# Antibody Fv variants against ribosomal protein uL23

The target was large ribosomal subunit protein uL23 from Thermoprotei.

Target sequence (residues cited without a prefix): MSSPIRRFVLTEKALMLAERENKITLIVDRSATKKTIKDEVERLYGVKVSYVNTMITPRGEKKAVVKLAPEHNAFDLLSRLGLL

Starting Fv (heavy chain H: and light chain L:, each numbered sequentially): VH: QVQLVQSGAEVKKPGASVKVSCKASGYTFTSDVVHWVRQAPGQGLEWMGYIITFISLKKYNEKFKGKATMTSDTSASTAYMELSSLRSDDTAVYYCARLNLDTENTEPYWGQGTTVTVSS VL: DIVMTQSPSTLSASVGDRVTITCKASQSVSKYLAWYQQKPGKAPKLLISDASTLQSGVPSRFSGSGSGTEFTLTISSLQPDDFATYFCQQHYSSPRTFGQGTKLEIK

Computed backbone of the complex, before any changes:
Amino acid sequence: MSSPIRRFVLTEKALMLAERENKITLIVDRSATKKTIKDEVERLYGVKVSYVNTMITPRGEKKAVVKLAPEHNAFDLLSRLGLL
Amino acid sequence: QVQLVQSGAEVKKPGASVKVSCKASGYTFTSDVVHWVRQAPGQGLEWMGYIITFISLKKYNEKFKGKATMTSDTSASTAYMELSSLRSDDTAVYYCARLNLDTENTEPYWGQGTTVTVSS
Amino acid sequence: DIVMTQSPSTLSASVGDRVTITCKASQSVSKYLAWYQQKPGKAPKLLISDASTLQSGVPSRFSGSGSGTEFTLTISSLQPDDFATYFCQQHYSSPRTFGQGTKLEIK
Repeated sequence: MSSPIRRFVLTEKALMLAERENKITLIVDRSATKKTIKDEVERLYGVKVSYVNTMITPRGEKKAVVKLAPEHNAFDLLSRLGLL
Repeated sequence: QVQLVQSGAEVKKPGASVKVSCKASGYTFTSDVVHWVRQAPGQGLEWMGYIITFISLKKYNEKFKGKATMTSDTSASTAYMELSSLRSDDTAVYYCARLNLDTENTEPYWGQGTTVTVSS
Repeated sequence: DIVMTQSPSTLSASVGDRVTITCKASQSVSKYLAWYQQKPGKAPKLLISDASTLQSGVPSRFSGSGSGTEFTLTISSLQPDDFATYFCQQHYSSPRTFGQGTKLEIK
């Protein structure tokens, strides 16, 4: 089964959320649910997720804002993945 | 061709400060993360921190807080590192580097290094 | 800070030898370990990312393995150009940390 995660969002707002609120921002499949996003992030990246919020962008893409559990650091995750 | 070109060698007295520049050319990426790494003579490498240049967001290795100040000028595609209150044990080669790997950037790019010598 | 400890500190070997350099982390870094080669007066050059991914343009005689806390860099048949200092580096968590280096000398 292919991953519902399409890409990371690294805009100024997304990076400020990572720094200030320990959240990562993703573009995901339109059909993805909060549960499937949480499960896949935990599986792929070895982290625990507190909650997921989703929204549809003006371009029609599904955006997910994922709060990591406090034992994990969003910037460390981004660095680990080669995004920083 | 991607390049990070650093300012030239500096010789300073204890107590002075120095500002090393790192000019990027040859690429256009949506994020511009510049890392700084130092290497004292005959020693290993120490990561000092990074700056995300387009938002001036910084992460310092705690060891270098108060010693190093990272800044950037996005209009000049240049990152800077200022070292204050120099001591002889600040003598080192200071590198800037892009360490992120993605589909367009398959290898990290390092500046040529800037030698800072602190002697009385 | 995650401490990276390399062994040996210095390694003498002959052309054609198989050499292995070990890097041990004080806590798990999963696969997020890189190997760098550095020649005198030059910036480090990335050889291997994510424990085992060989970088473009790096000879196939270089390989990496390991995960968690123990990692190895192997050169299957040492060449004269391989005389250098080698560093491991973790990017699992901040601050990024490097091993102290292994100087590979041609016997």

Every structure and binding outcome below is a prediction from a modeled interface, not a measurement.

## H:V33→L

H:V33, in CDR-H1, rested against target L84. The H:V33→L variant was predicted to bind worse and was dropped, leaving the starting design as the incumbent. Leucine still reached L84, but H:I52 lost contact with L15, and L:H91 lost its hydrogen bond to the S79 backbone. The cost may therefore have come from disturbing other contacts.

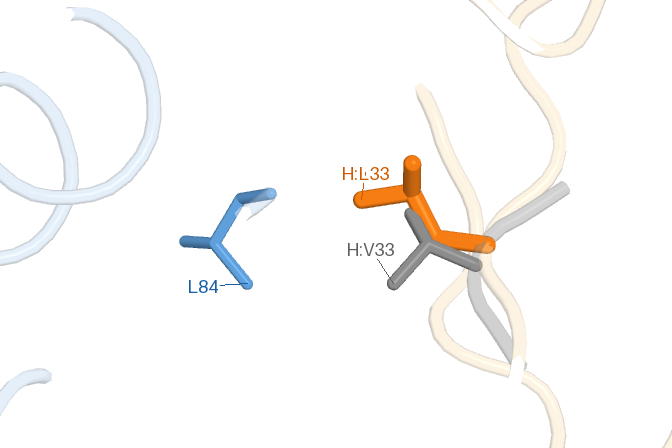
H:V33→L beside L84, with the old side chain in gray, the new one in orange and the target in blue. Throughout, dashed lines are the polar contacts of just the one model drawn; the description keeps to bonds found in a majority of the models.

## L:H91→Q, L:Y92→E and L:S94→D

In CDR-L3, L:H91 hydrogen-bonded to the backbone of S79 and R80, and both it and L:Y92 lay against R80. The backbones of L:Y92 and L:S94 bonded to R80 and D76, respectively. The variant was modeled as affinity-lowering. L:E92 added a salt bridge to R80, but L:Q91 lost the histidine's bonds and L:D94 sat close to the acidic D76. Those losses and the charge repulsion probably outweighed the new bridge.

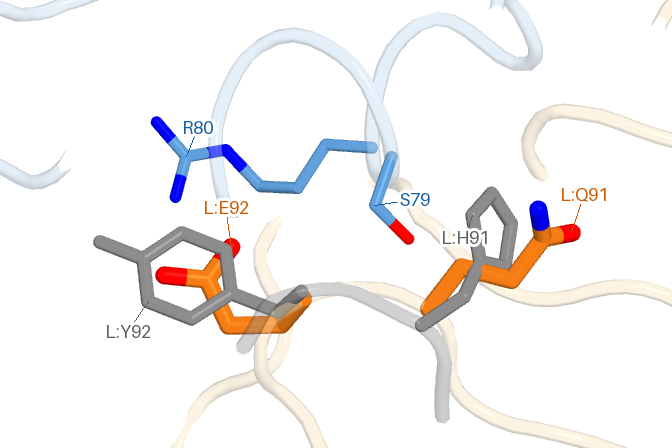
L:Y92→E and L:H91→Q with target S79 and R80.

## H:H35→W and H:I52→M

H:H35 in CDR-H1 only grazed L84, whereas H:I52 in CDR-H2 nestled against L15 and F75. With both mutated, predicted binding deteriorated. H:W35 remained marginal, and H:M52 kept L15 but exchanged F75 for L84. H:L99 also reached L84, while H:I55 left L15 and H:L101 lost its backbone hydrogen bond to G82. The new side chains may have upset the fit, although their effects could not be separated.

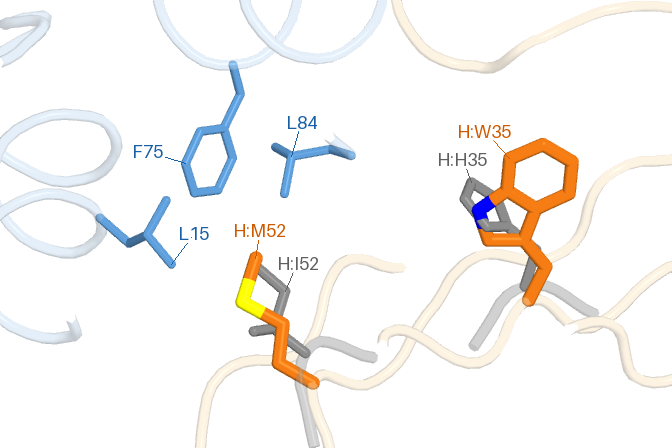
H:I52→M and H:H35→W with target L15, F75 and L84.

## H:K58→A

H:K58 lay in CDR-H2 without any lasting contact with the target. The H:K58→A variant was predicted to bind better and became the incumbent. Alanine did not engage the target either, and the bond from L:H91 to the S79 backbone disappeared. The contacts did not explain the gain, though an indirect effect on loop shape or charge was possible.

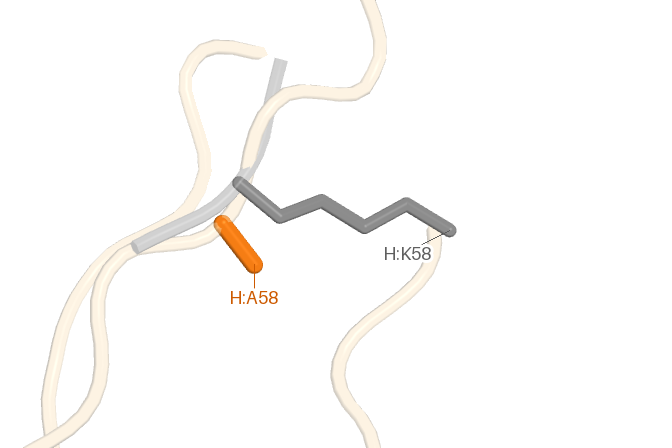
H:K58→A, with no target residue near enough to be drawn.

## L:H91→W

In the incumbent, L:H91 hydrogen-bonded to the R80 backbone. Variant L:H91→W was computed to lower affinity. Tryptophan leaned against R80 without making that bond, and L:S94 gained a hydrogen bond to D76. As with the earlier glutamine, the result suggested that histidine was better placed to meet the target's main chain.

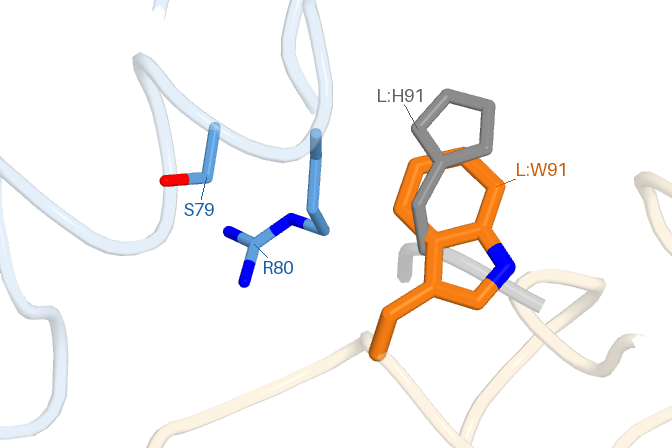
L:H91→W with target S79 and R80.

## H:I52→R

H:I52 now touched the hydrophobic L15, F75 and L84. For the H:I52→R variant, predicted binding deteriorated sharply. Arginine still met L15 and F75, but the antibody shifted on the target. H:I55 lost E12 and L15, and the salt bridge from H:K59 moved from E19 to D76. A long, charged side chain probably could not occupy this nonpolar patch without displacing its neighbors.

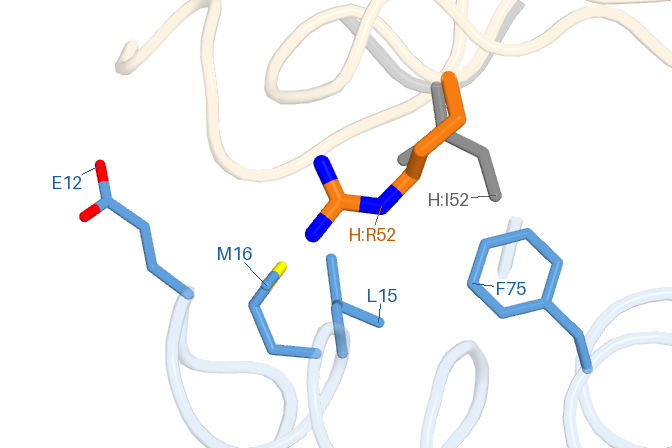
H:I52→R with target E12, L15, M16 and F75, the old binder superimposed on the new pose.

## H:S56→N

H:S56, in CDR-H2, had no regular partner on the target. The H:S56→N variant showed neither gain nor loss in predicted binding and was not carried forward. Asparagine also stayed clear of the target, consistent with a position that accepted either small polar residue.

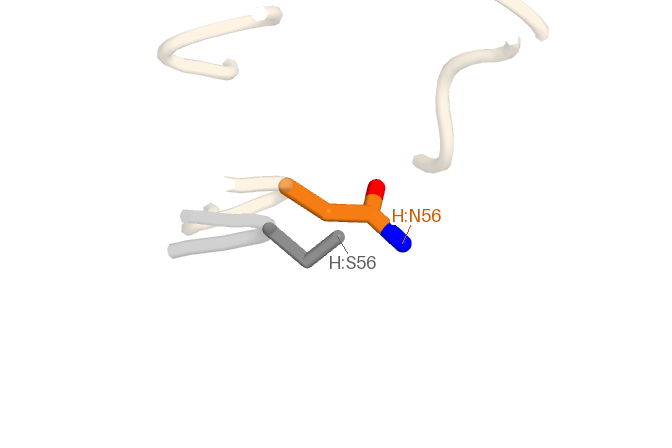
H:S56→N, with no target residue within drawing range.

## H:S31→R and H:V33→Y

In CDR-H1, H:S31 made no sustained contact and H:V33 lay against L84. The double variant was modeled as affinity-enhancing and replaced the incumbent. H:R31 brushed L10, T11 and E12, while H:Y33 maintained the L84 contact. H:H35 gained a hydrogen bond to the L84 backbone, and H:I52 drew away from that residue. The new bond or a positive charge near E12 may have helped, but neither mutation was tested alone.

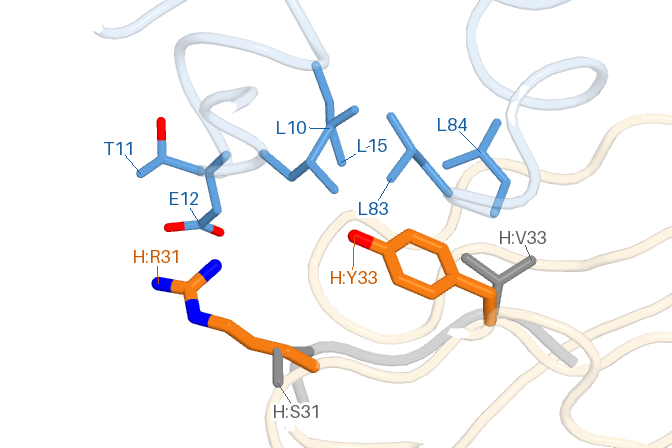
H:V33→Y and H:S31→R with target residues including L10, T11, E12 and L84.

## H:F54→L, H:L57→Q and L:R96→N

In CDR-H2, H:F54 covered E12 and L15, and H:L57 covered E19 and F75. L:R96, in CDR-L3, lightly touched S79 and L84. This variant was predicted to bind far worse and was dropped. It could not be placed reliably on the target, so its contacts were unknown. Reduced hydrophobic surface in CDR-H2 was one plausible cause.

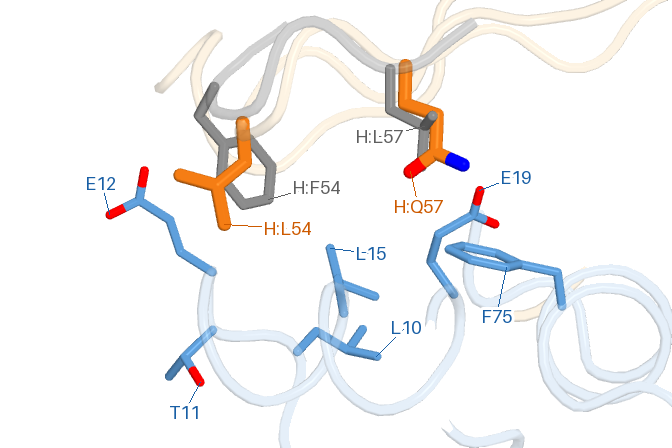
H:F54→L and H:L57→Q near target E12, L15, E19 and F75, the variant superimposed on the earlier design's pose.

## H:I52→W, H:N100→T and L:R96→Y

H:I52 contacted L15 and F75, H:N100 in CDR-H3 sat against L83 and L84, and L:R96 skimmed S79 and L84. The variant was computed to lower affinity greatly. In an altered pose, H:W52 met L15 and E19, H:T100 disengaged, and L:Y96 hydrogen-bonded to D76. H:Y33 and H:Y50 gained bonds to E19, but H:H35 and H:Y50 lost L84 and H:F54 lost L15. The new polar contacts apparently could not replace the hold on the target's C-terminal leucines.

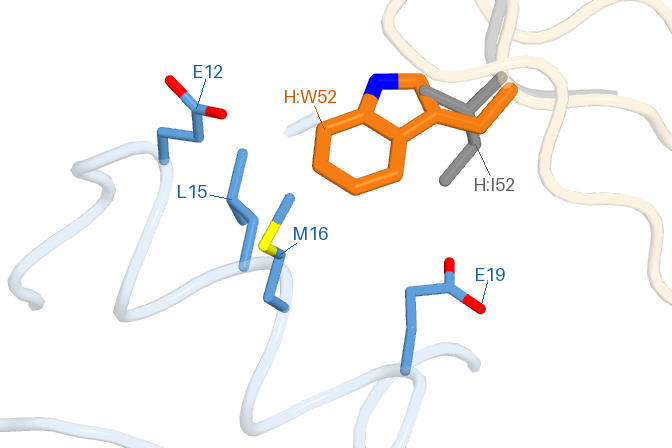
H:I52→W with target E12, L15, M16 and E19, the old binder superimposed on the new pose.

## H:I52→L, H:K59→I and L:H91→E

H:I52 lay against L15 and F75, and H:K59 in the same loop paired with E19 while touching F75. L:H91 bonded to the backbone of S79 and R80. With these three mutations, predicted binding deteriorated severely. No dependable pose emerged. Isoleucine could not form the lysine's salt bridge and charged glutamate could not replace histidine as a hydrogen-bond donor, so either might have contributed.

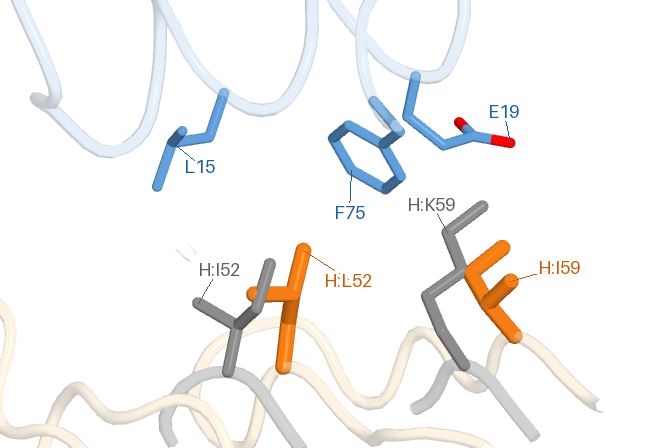
H:I52→L and H:K59→I with target L15, E19 and F75.

## H:N100→I

H:N100 fitted against L83 and L84. The H:N100→I variant was discarded, with far worse predicted binding. Although more hydrophobic, isoleucine held neither leucine. H:H35 also lost its bond to the L84 backbone, while H:I52 regained contact with L84. Threonine had disengaged here too, suggesting that β-branched side chains suited this part of CDR-H3 poorly.

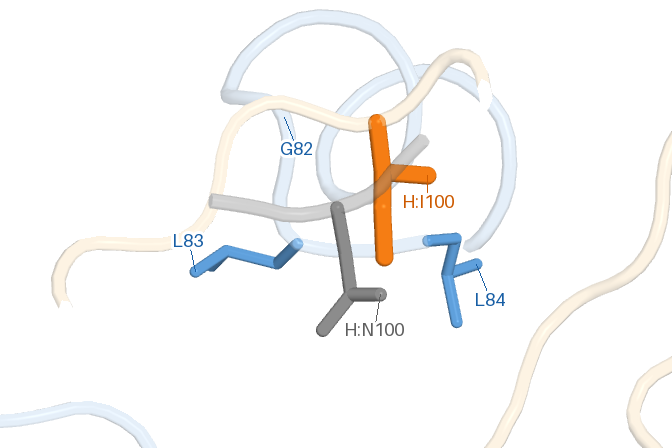
H:N100→I with target G82, L83 and L84.

## H:Y33→V, H:A58→P and H:T106→L

H:Y33 touched L84, whereas H:A58 and the CDR-H3 residue H:T106 had no stable target contacts. The variant was modeled as affinity-enhancing and became the incumbent. The restored H:V33 kept L84, H:P58 stayed off the target, and H:L106 just reached G82.

H:I52 and H:L99 closed onto L84, and L:R96 gained a hydrogen bond to the S79 backbone. In exchange, H:H35 and H:N100 lost their interactions with L84, and H:L101 lost its backbone bond to G82. A more hydrophobic enclosure of L84, or stiffening of CDR-H2 by proline, may have helped, but no single mutation could be credited.

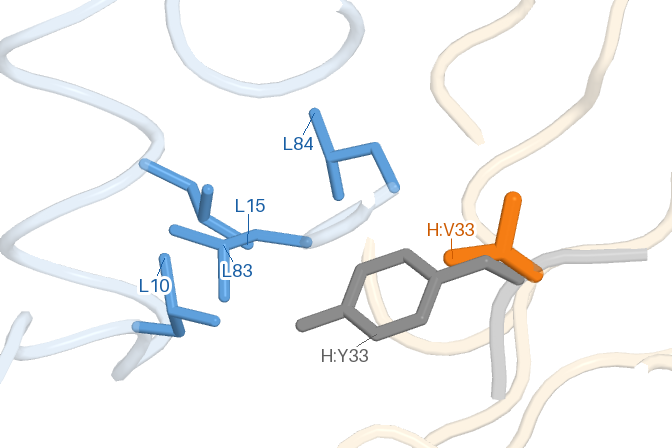
H:Y33→V with target L10, L15, L83 and L84.

## H:R31→M, H:H35→M and H:L101→Y

H:R31 hydrogen-bonded to the L10 backbone, H:H35 grazed L84, and H:L101 in CDR-H3 spanned L10 and L84. For this variant, predicted binding fell steeply. H:M31 touched L10 without the hydrogen bond, and H:M35 made no lasting contact. H:Y101 turned to L83, lying against it and bonding to its backbone. Losing the arginine's bond and the leucine's cover of L10 and L84 probably cost more than these contacts returned.

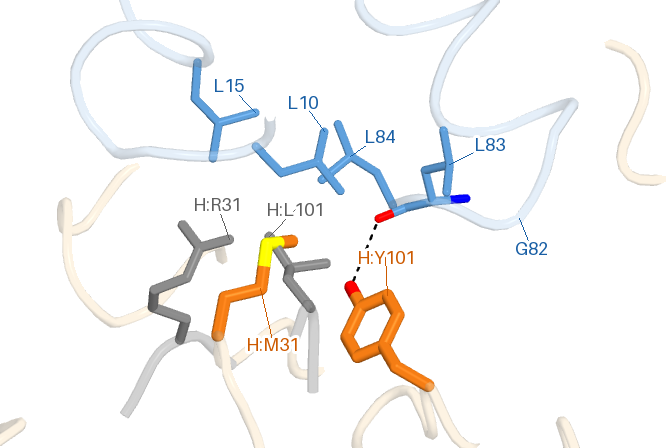
H:L101→Y and H:R31→M near target L10, L83 and L84, the old binder superimposed on the new pose.

## H:I52→E, L:Y32→N and L:R96→K

H:I52 contacted L15, F75 and L84, and L:Y32 in CDR-L1 rested on R80 and L81. L:R96 hydrogen-bonded to the S79 side chain and the backbone of S79 and L84. The variant was predicted to bind much worse and was dropped. Its placement was too uncertain to assign contacts. Possible causes included a carboxylate in the nonpolar patch, the missing aromatic ring, and lysine's more limited hydrogen bonding.

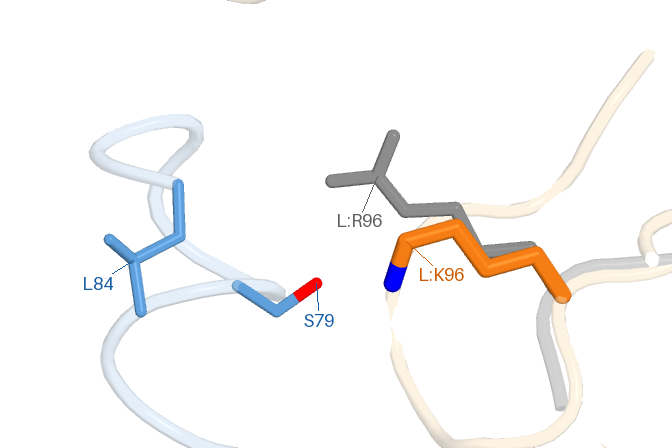
L:R96→K with target S79 and L84, the variant superimposed on the earlier design's pose.

## H:I52→T, H:L106→K and L:Y92→H

H:I52 sat among L15, F75 and L84, and H:L106 brushed G82. L:Y92 lay along R80 and bonded to it through its own backbone. The variant was modeled as strongly affinity-lowering. L:H92 preserved both interactions, but H:T52 hardly reached the isoleucine's partners and H:K106 did not engage.

The H:R31–L10, H:L99–L84 and L:R96–S79 backbone interactions were lost, although H:Y50 reached F75 and H:L101 regained its bond to G82. The smaller, polar threonine likely underfilled the hydrophobic patch, though its effect was not isolated.

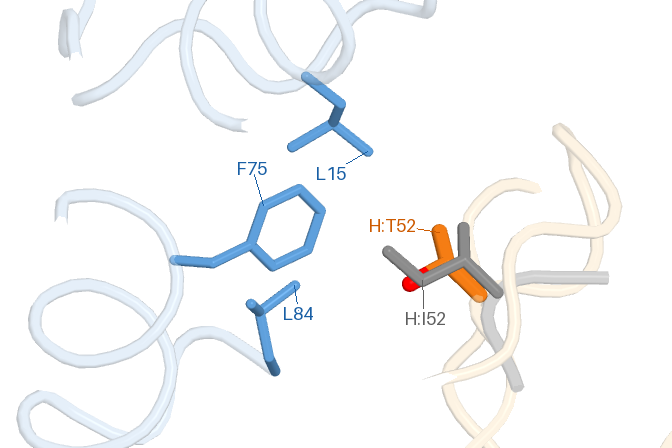
H:I52→T with target L15, F75 and L84.

## H:Y50→R and L:Y92→F

H:Y50, in CDR-H2, pressed against L84, while L:Y92 held R80 by contact and a backbone hydrogen bond. For the double variant, predicted binding deteriorated greatly. L:F92 reproduced the tyrosine's interactions. H:R50, however, left L84 and only skimmed F75, and H:K59 lost both F75 and its salt bridge to E19. These changes pointed to the arginine, perhaps repelling H:K59, as the likelier cause.

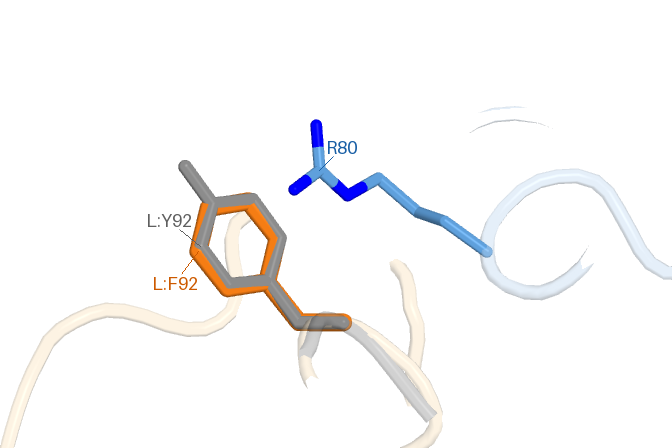
L:Y92→F with target R80.

## H:E104→Y and H:L106→T

In CDR-H3, H:E104 had no consistent partner and H:L106 lightly touched G82. The variant brought no predicted gain or loss, and the incumbent stood. Neither new residue engaged the target, suggesting that this stretch of the loop contributed little directly and that leucine was not essential there.

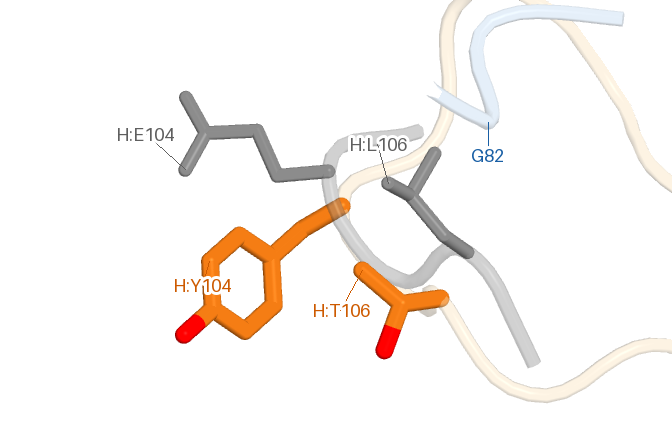
H:L106→T and H:E104→Y with target G82.

## The best design and what the predictions favored

The best design differed from the start by H:S31→R, H:K58→P and H:T106→L, and was predicted to bind far better.

Final sequence: VH: QVQLVQSGAEVKKPGASVKVSCKASGYTFTRDVVHWVRQAPGQGLEWMGYIITFISLPKYNEKFKGKATMTSDTSASTAYMELSSLRSDDTAVYYCARLNLDTENLEPYWGQGTTVTVSS VL: DIVMTQSPSTLSASVGDRVTITCKASQSVSKYLAWYQQKPGKAPKLLISDASTLQSGVPSRFSGSGSGTEFTLTISSLQPDDFATYFCQQHYSSPRTFGQGTKLEIK

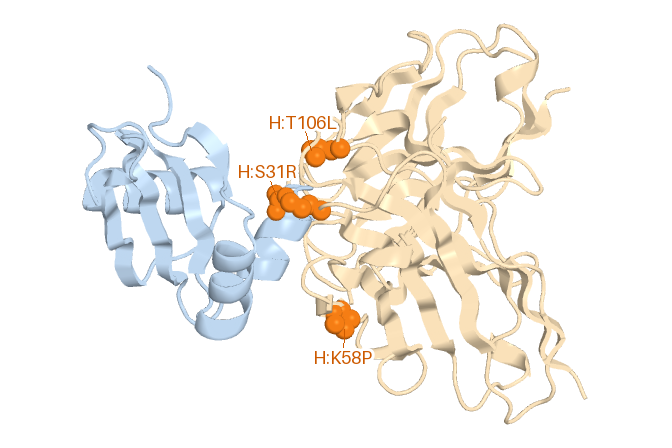
The final complex, with the target in pale blue, the binder in pale orange and side chains that differ from the start as orange spheres.

The predictions favored a hydrophobic enclosure for the target's terminal L84, supplied by H:V33, H:Y50, H:I52, H:L99 and H:L101. Isoleucine at position 52 of the heavy chain linked this site to L15 and F75. Every variant replacing it fared worse, although only arginine was tested alone. H:F54, H:I55 and H:L57 extended the nonpolar cover across the target's helices.

Around this core, the models favored well-placed hydrogen-bond donors for the target's backbone: H:R31 for L10, L:H91 for R80, and L:R96 for S79 and L84. H:K59 supplied a positive charge for E19, and the aromatic L:Y32 and L:Y92 lay against R80. Heavy-chain positions 56, 58, 104 and 106 tolerated the changes tried, apart from an unresolved lysine at 106, and replacing H:K58 improved predicted binding without direct contact.

The predictions argued against charged, polar or oversized replacements for H:I52, β-branched residues in place of H:N100, and tryptophan in place of L:H91. Less directly, the combined mutations disfavored arginine in place of H:Y50, an acidic residue beside D76, and new polar contacts gained at the expense of the packing around L84.